Scientist: The target is a bacterial N-acetylmuramoyl-L-alanine amidase, with this sequence: MSPHYTVKFYKGDYKARQLAANADKALGYFEQHFNAVDDPGPKYCHAKVATNASKTSIAMAEWYAKRVAAEFGIPLGFDNGVDKGGRGNGNLIHTAMPAILLEPLFVSNPAGAALARSPDGQKRLAKCLADTVRNFYPNGGKIAFSVGHKYKTSSPNDRGALAYGGGTEAEYAEIVLEIAKQLLETGEVKPCGQ

The starting binder is a nanobody, numbered sequentially along its chain: QVQLVESGGGLVQAGGSLRLSCAASGSSVSTSDIGWYRQAPGKERELVAAIESDGETFYADSVKGRFTISRDNAKNTVYLQMNSLKPEDTAVYYCNFEPGGSGGSPGYGIQYWGKGTPVTVSS

How does it sit on the target?

Colleague: The predictions give it no reliable placement. Everything we say about structures and binding comes from computation rather than measurement.

Scientist: What does G103A/G104L do in the binder's CDR3?

Colleague: It is predicted to bind worse. Replacing glycines adds bulk and restricts the backbone, but neither design docks convincingly, so contacts cannot explain the decline.

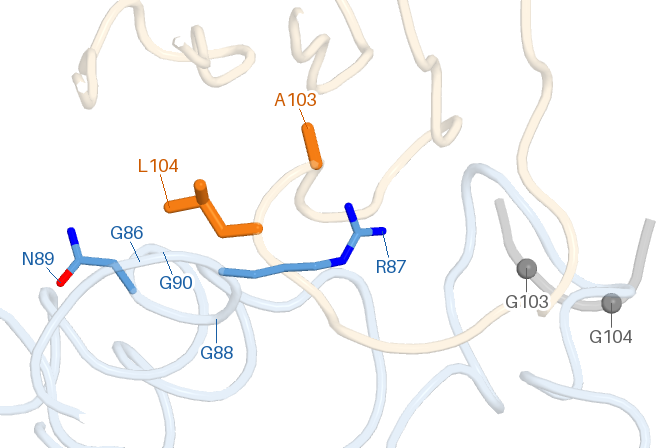
G103A/G104L near target G86, R87 and N89, with the old binder laid onto the new pose, old side chains in gray, new ones in orange and target residues in blue. These views use one predicted model apiece and draw its polar contacts as dashes; the discussion ignores those that don't recur across predictions.

Scientist: And I34Y/F58L, in CDR1 and CDR2?

Colleague: That pair is predicted to be deleterious. One side chain becomes aromatic and the other stops being so, but the placement stays uncertain and neither can be singled out.

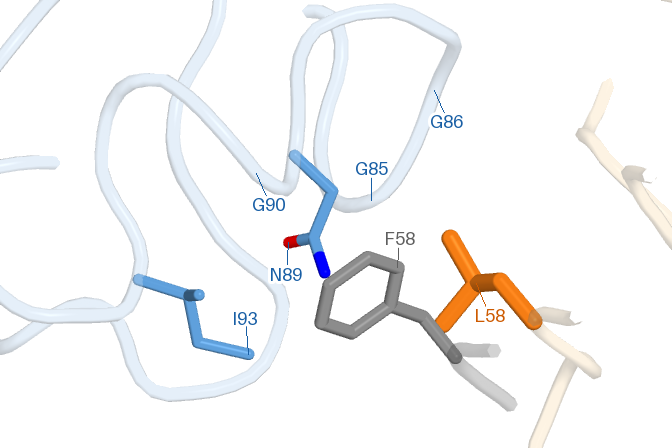
F58L with target G85, G86 and N89.

Scientist: How does I110L/Q111G fare in CDR3?

Colleague: The variant is predicted to bind worse. It reshapes a hydrophobic side chain and removes an amide capable of hydrogen bonding, though there is no dependable interface to show whether either matters.

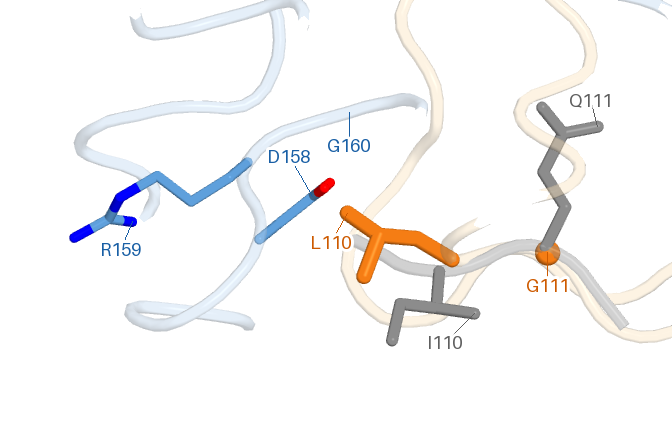
I110L/Q111G near target D158, R159 and G160, with the old binder laid onto the new pose.

Scientist: What about I34Y/I110P?

Colleague: This too is predicted to be deleterious. Proline constrains the CDR3 backbone, but it arrives with the CDR1 tyrosine and the binder remains unsettled, so the cause is open.

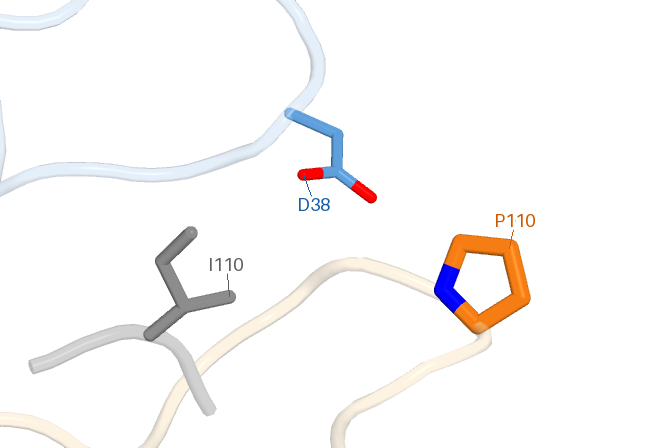
I110P near target D38, with the old binder laid onto the new pose.

Scientist: Suppose tyrosines in CDR2 and CDR3 change, with Y59L/Y112H?

Colleague: The pair is predicted to be neutral. With no clear docking before or after, that says little about what these positions need in a complex.

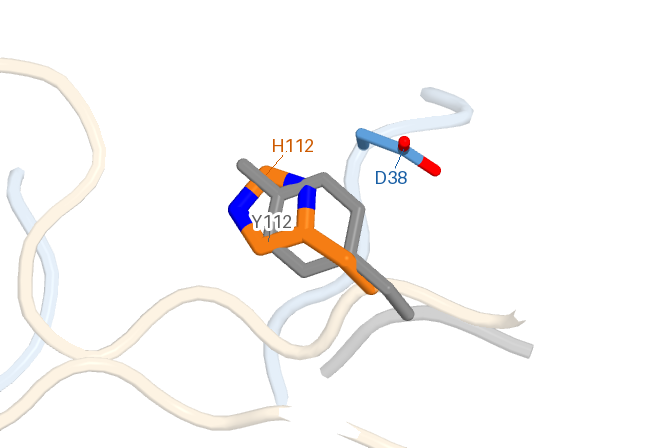
Y112H with target D38.

Scientist: What does G101L do in CDR3?

Colleague: It is predicted to bind about as well as the start. The added hydrophobic side chain finds no trustworthy position against the target.

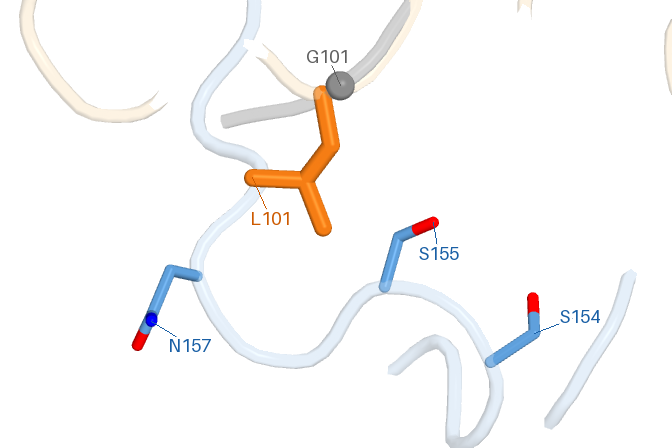
G101L with target S154, S155 and N157.

Scientist: And polar residues in that loop, G103S/G104N?

Colleague: They are predicted to be neutral. Where the glycines had no defined placement, binder S103 grazes target N157 and binder N104 makes no lasting contact. The starting design remains the current lead.

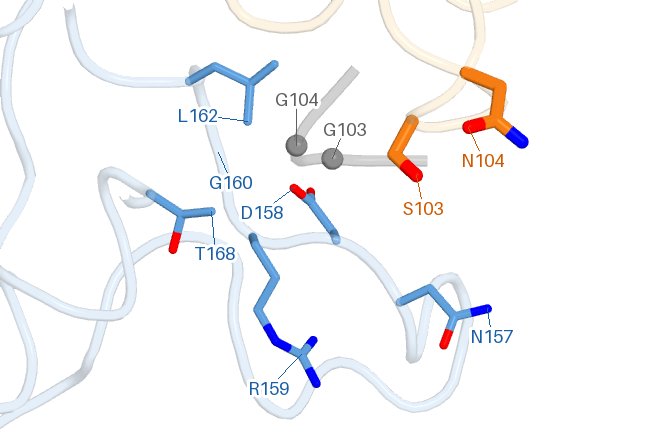
G103S/G104N with target N157, D158 and R159.

Scientist: What happens with F58R in CDR2?

Colleague: It is predicted to bind far better, and becomes the current lead. The phenylalanine design had no settled position, whereas binder R58 lies against target T51, G85 and N89 and hydrogen-bonds to the backbone of G85 and G86. Glycines leave the backbone accessible, and arginine can donate hydrogen bonds to carbonyls, which phenylalanine's ring cannot. That plausibly anchors the nanobody.

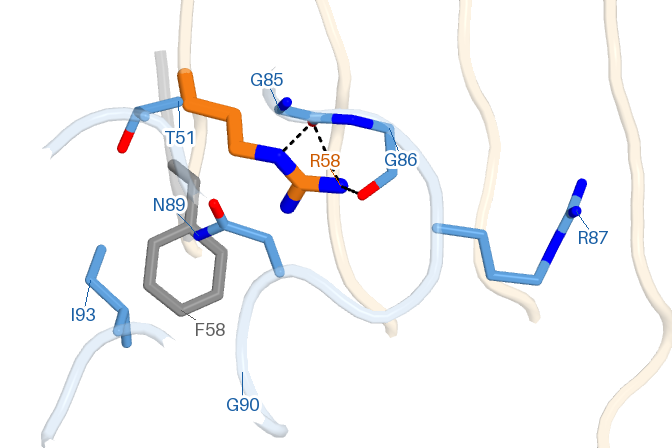
F58R with target T51, G85, G86 and N89.

Scientist: Starting from that lead, what does I110F do in CDR3?

Colleague: It is predicted to be strongly deleterious. Binder I110 rests against target A36, V37 and D38. The phenylalanine keeps those neighbours and also reaches target S108 and A161. Elsewhere, binder D33 gains contact with target R87, while binder R58 loses target T51. The ring may be bulky enough to shift the binder, so touching more of the target need not help.

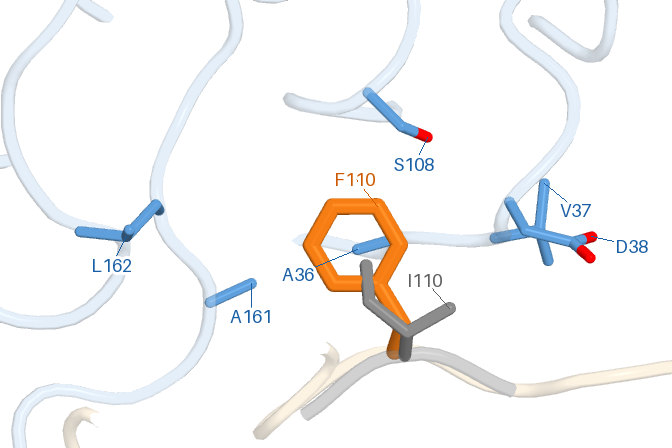
I110F with target A36, V37, D38, S108 and A161.

Scientist: And F97K, at the base of CDR3?

Colleague: That variant is predicted to bind much worse. Binder F97 only brushes target R87, yet with lysine the complex is no longer well defined. Such a light contact hardly explains it. Perhaps the ring supports the loop, or the new positive charge is unwelcome near R87.

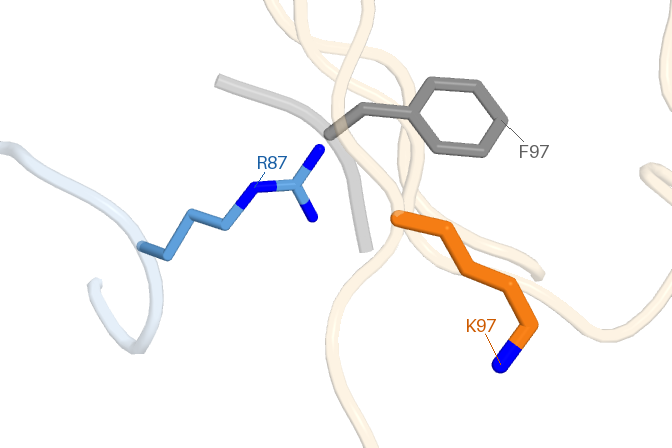
F97K with target R87.

Scientist: How about Q111Y, further along CDR3?

Colleague: It is predicted to be highly deleterious. Binder Q111 hydrogen-bonds to target N35, forms a backbone-to-backbone hydrogen bond with A36 and leans on R87. With tyrosine, the docking becomes unreliable. A slender amide probably suits this polar spot, where a rigid ring could disturb the backbone pairing.

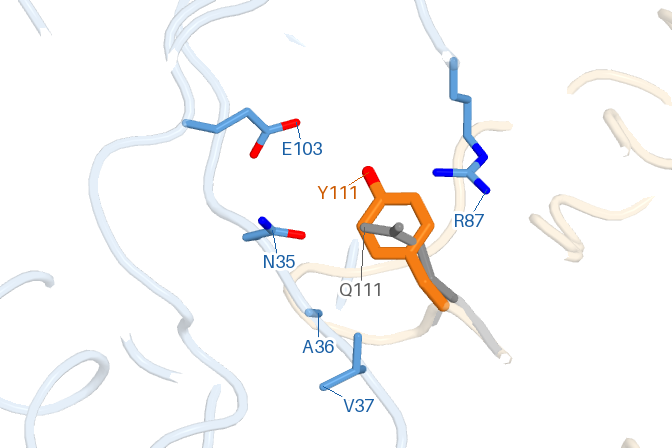
Q111Y with target N35, A36 and R87, the variant laid onto the earlier design's pose.

Scientist: What does R58F/S105F give?

Colleague: A design predicted to bind far worse, with no convincing placement. It gives up binder R58's hydrogen bonds to the target's G85 and G86 backbone, while binder S105, in CDR3, had only skimmed target L162. Given what F58R does alone, losing arginine is the likely cause, though S105F could contribute.

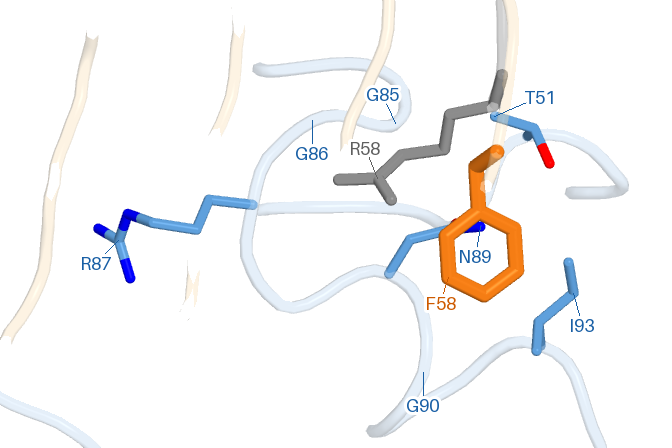
R58F with target T51, G85, G86 and N89.

Scientist: And Y108N in CDR3?

Colleague: It is predicted to be beneficial, and joins F58R in the current lead. Binder Y108 lay against target D158 and G160, with a hydrogen bond to D158, whereas asparagine just grazes G160 and A161. Those lighter contacts don't explain the gain. Possibly a smaller residue lets the rest of the binder settle more comfortably.

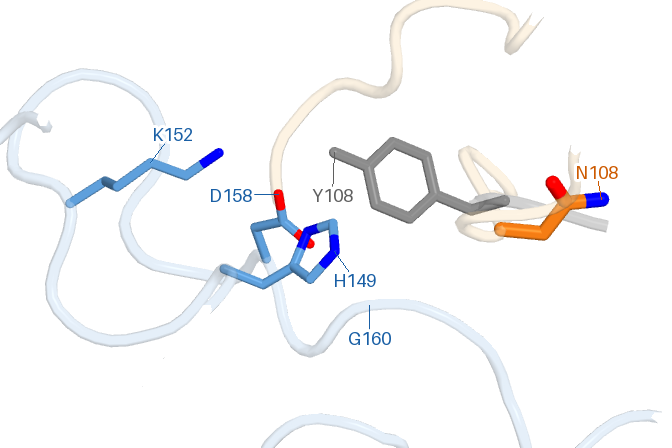
Y108N with target H149, D158 and G160.

Scientist: What about trimming another CDR3 tyrosine, with Y112A?

Colleague: That is predicted to bind much worse. Binder Y112 rests on target D38, and with alanine the binder loses its defined position. The large side chain probably supplies a contact surface, or support for the loop, that a methyl group cannot.

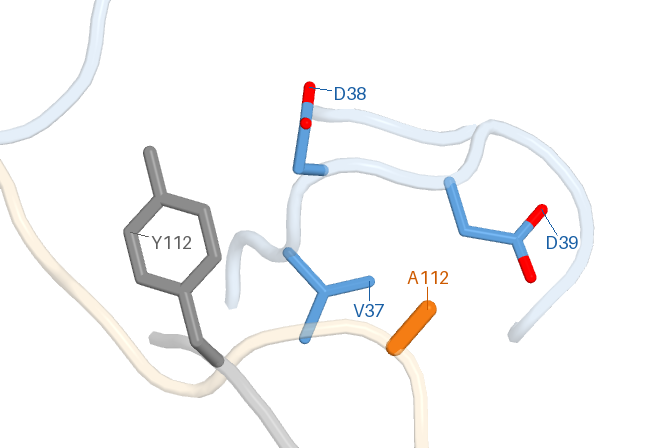
Y112A with target V37, D38 and D39, the variant laid onto the earlier design's pose.

Scientist: How does G101I/N108Y compare with the current lead?

Colleague: It is predicted to bind worse. Binder position 101 has no persistent target contact as either glycine or isoleucine. The restored tyrosine trades asparagine's light touch on target G160 and A161 for contact with H149 and D158, including a hydrogen bond to D158. Meanwhile, binder framework residue R45 loses its hydrogen bond to target Y44 and its contact with F78. Tyrosine may gain locally at a cost elsewhere, which fits the Y108N result, but G101I's share is unknown.

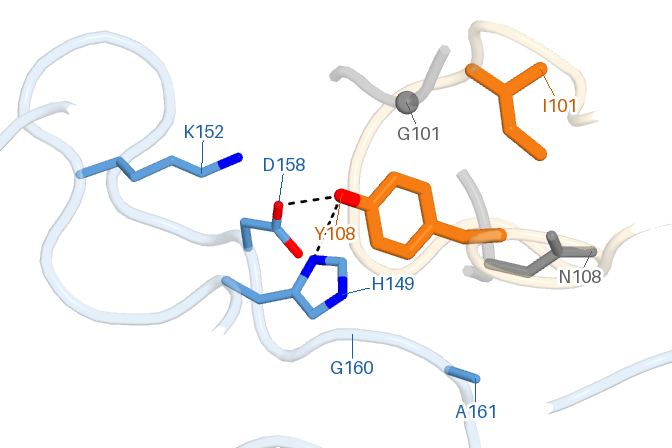
G101I/N108Y with target H149, D158, G160 and A161.

Scientist: What comes of E98I/Y112F, both in CDR3?

Colleague: The pair is predicted to be strongly deleterious. In the current lead, binder E98 lies along target R87 and forms a salt bridge with it, and binder Y112 meets target D38. The variant has no stable placement. It removes both a complementary charge and a hydroxyl, and either loss could matter.

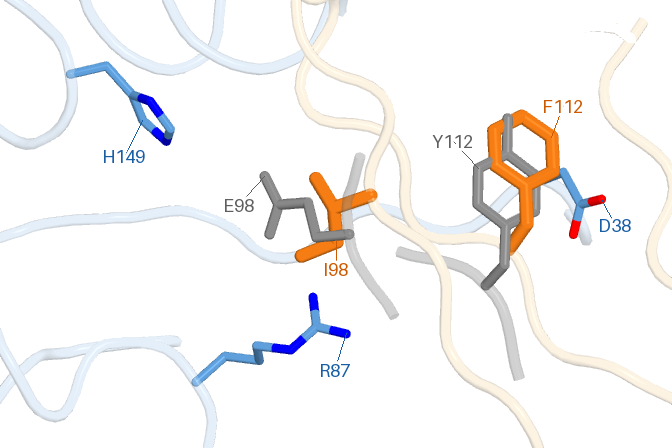
E98I/Y112F with target D38, R87 and H149.

Scientist: And I110F/Y112I?

Colleague: It is predicted to bind far worse. Binder I110 and Y112 together cover target A36, V37 and D38, and the variant no longer docks reliably. I110F was already predicted to be very costly alone, so we cannot tell how much Y112I adds.

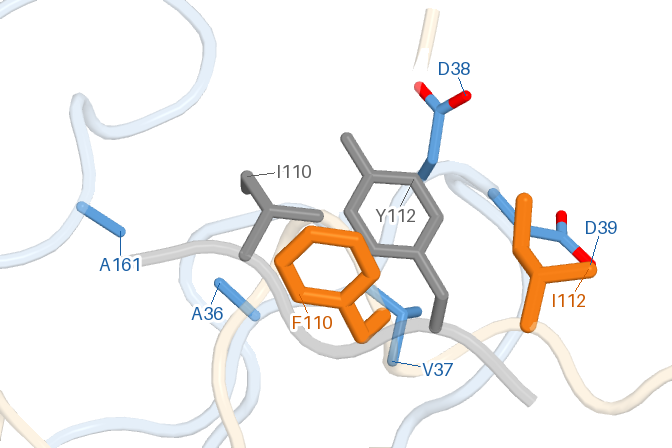
I110F/Y112I with target A36, V37 and D38, the variant laid onto the earlier design's pose.

Scientist: What does A50Y/N96I do, in CDR2 and CDR3?

Colleague: It is predicted to bind better, and becomes the current lead. Binder A50 scarcely reached target G85, while tyrosine lies against G86 and R87. Position 96 makes no steady contact before or after. Binder E98 and P99 gain backbone hydrogen bonds to target R87, although E98 loses its salt bridge, binder L47 loses target G86, and binder R58 loses target T51. The ring may fill space beside this glycine-rich loop, but I96 could help by shaping the binder, so the credit belongs to the pair.

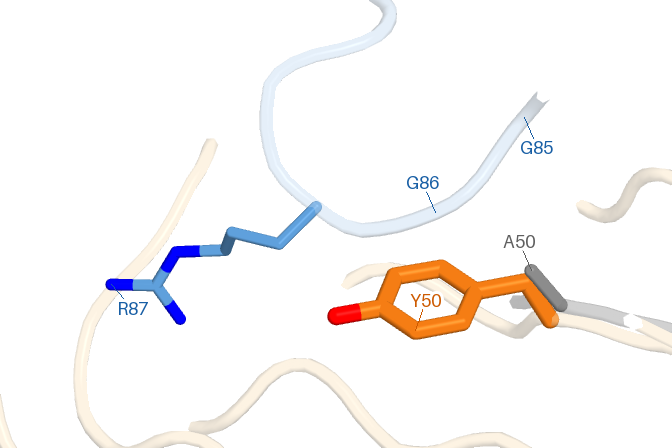
A50Y with target G85, G86 and R87.

Scientist: Which design is best overall?

Colleague: That one, carrying A50Y/F58R/N96I/Y108N. It is predicted to bind far better than the start, with a confidently modelled interface. Its sequence is: QVQLVESGGGLVQAGGSLRLSCAASGSSVSTSDIGWYRQAPGKERELVAYIESDGETRYADSVKGRFTISRDNAKNTVYLQMNSLKPEDTAVYYCIFEPGGSGGSPGNGIQYWGKGTPVTVSS

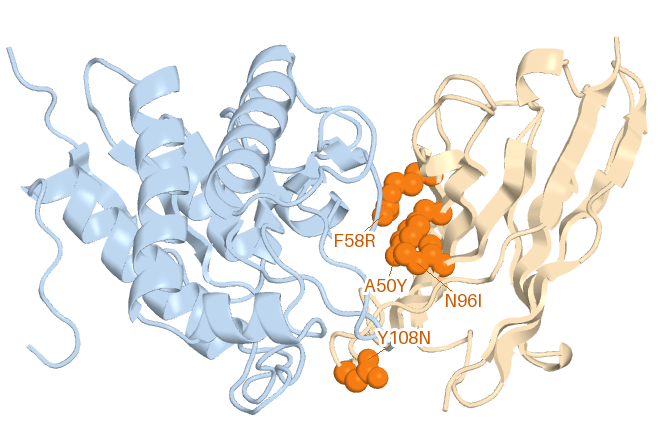
The whole final complex, with the target in pale blue, the binder in pale orange and side chains that differ from the start as orange spheres.

Scientist: So what does this target want from a binder?

Colleague: The predictions favor a close hold on the target's G85, G86 and R87 loop. Binder position 58 wants arginine, whose hydrogen bonds reach the glycine backbone, and Y50, introduced with I96, lays a ring alongside. In the final model, target R87 forms a salt bridge with binder D33 and hydrogen bonds with the backbone of binder E98 and P99.

On the target's N35 to D38 stretch, they favor an aliphatic isoleucine at binder 110, a hydrogen-bonding glutamine at 111 and a large tyrosine at 112. The framework takes part too, though no mutation probes it: binder Y37 hydrogen-bonds to target D83, binder R45 to target Y44, and both join binder E44 against target F78.

At binder 108, they favor the smaller asparagine over tyrosine. They argue against phenylalanine at 58 or 110, tyrosine at 111, alanine at 112, lysine in place of F97, and removing E98's charge together with Y112's hydroxyl. Extra contacts alone are a poor guide to predicted binding here.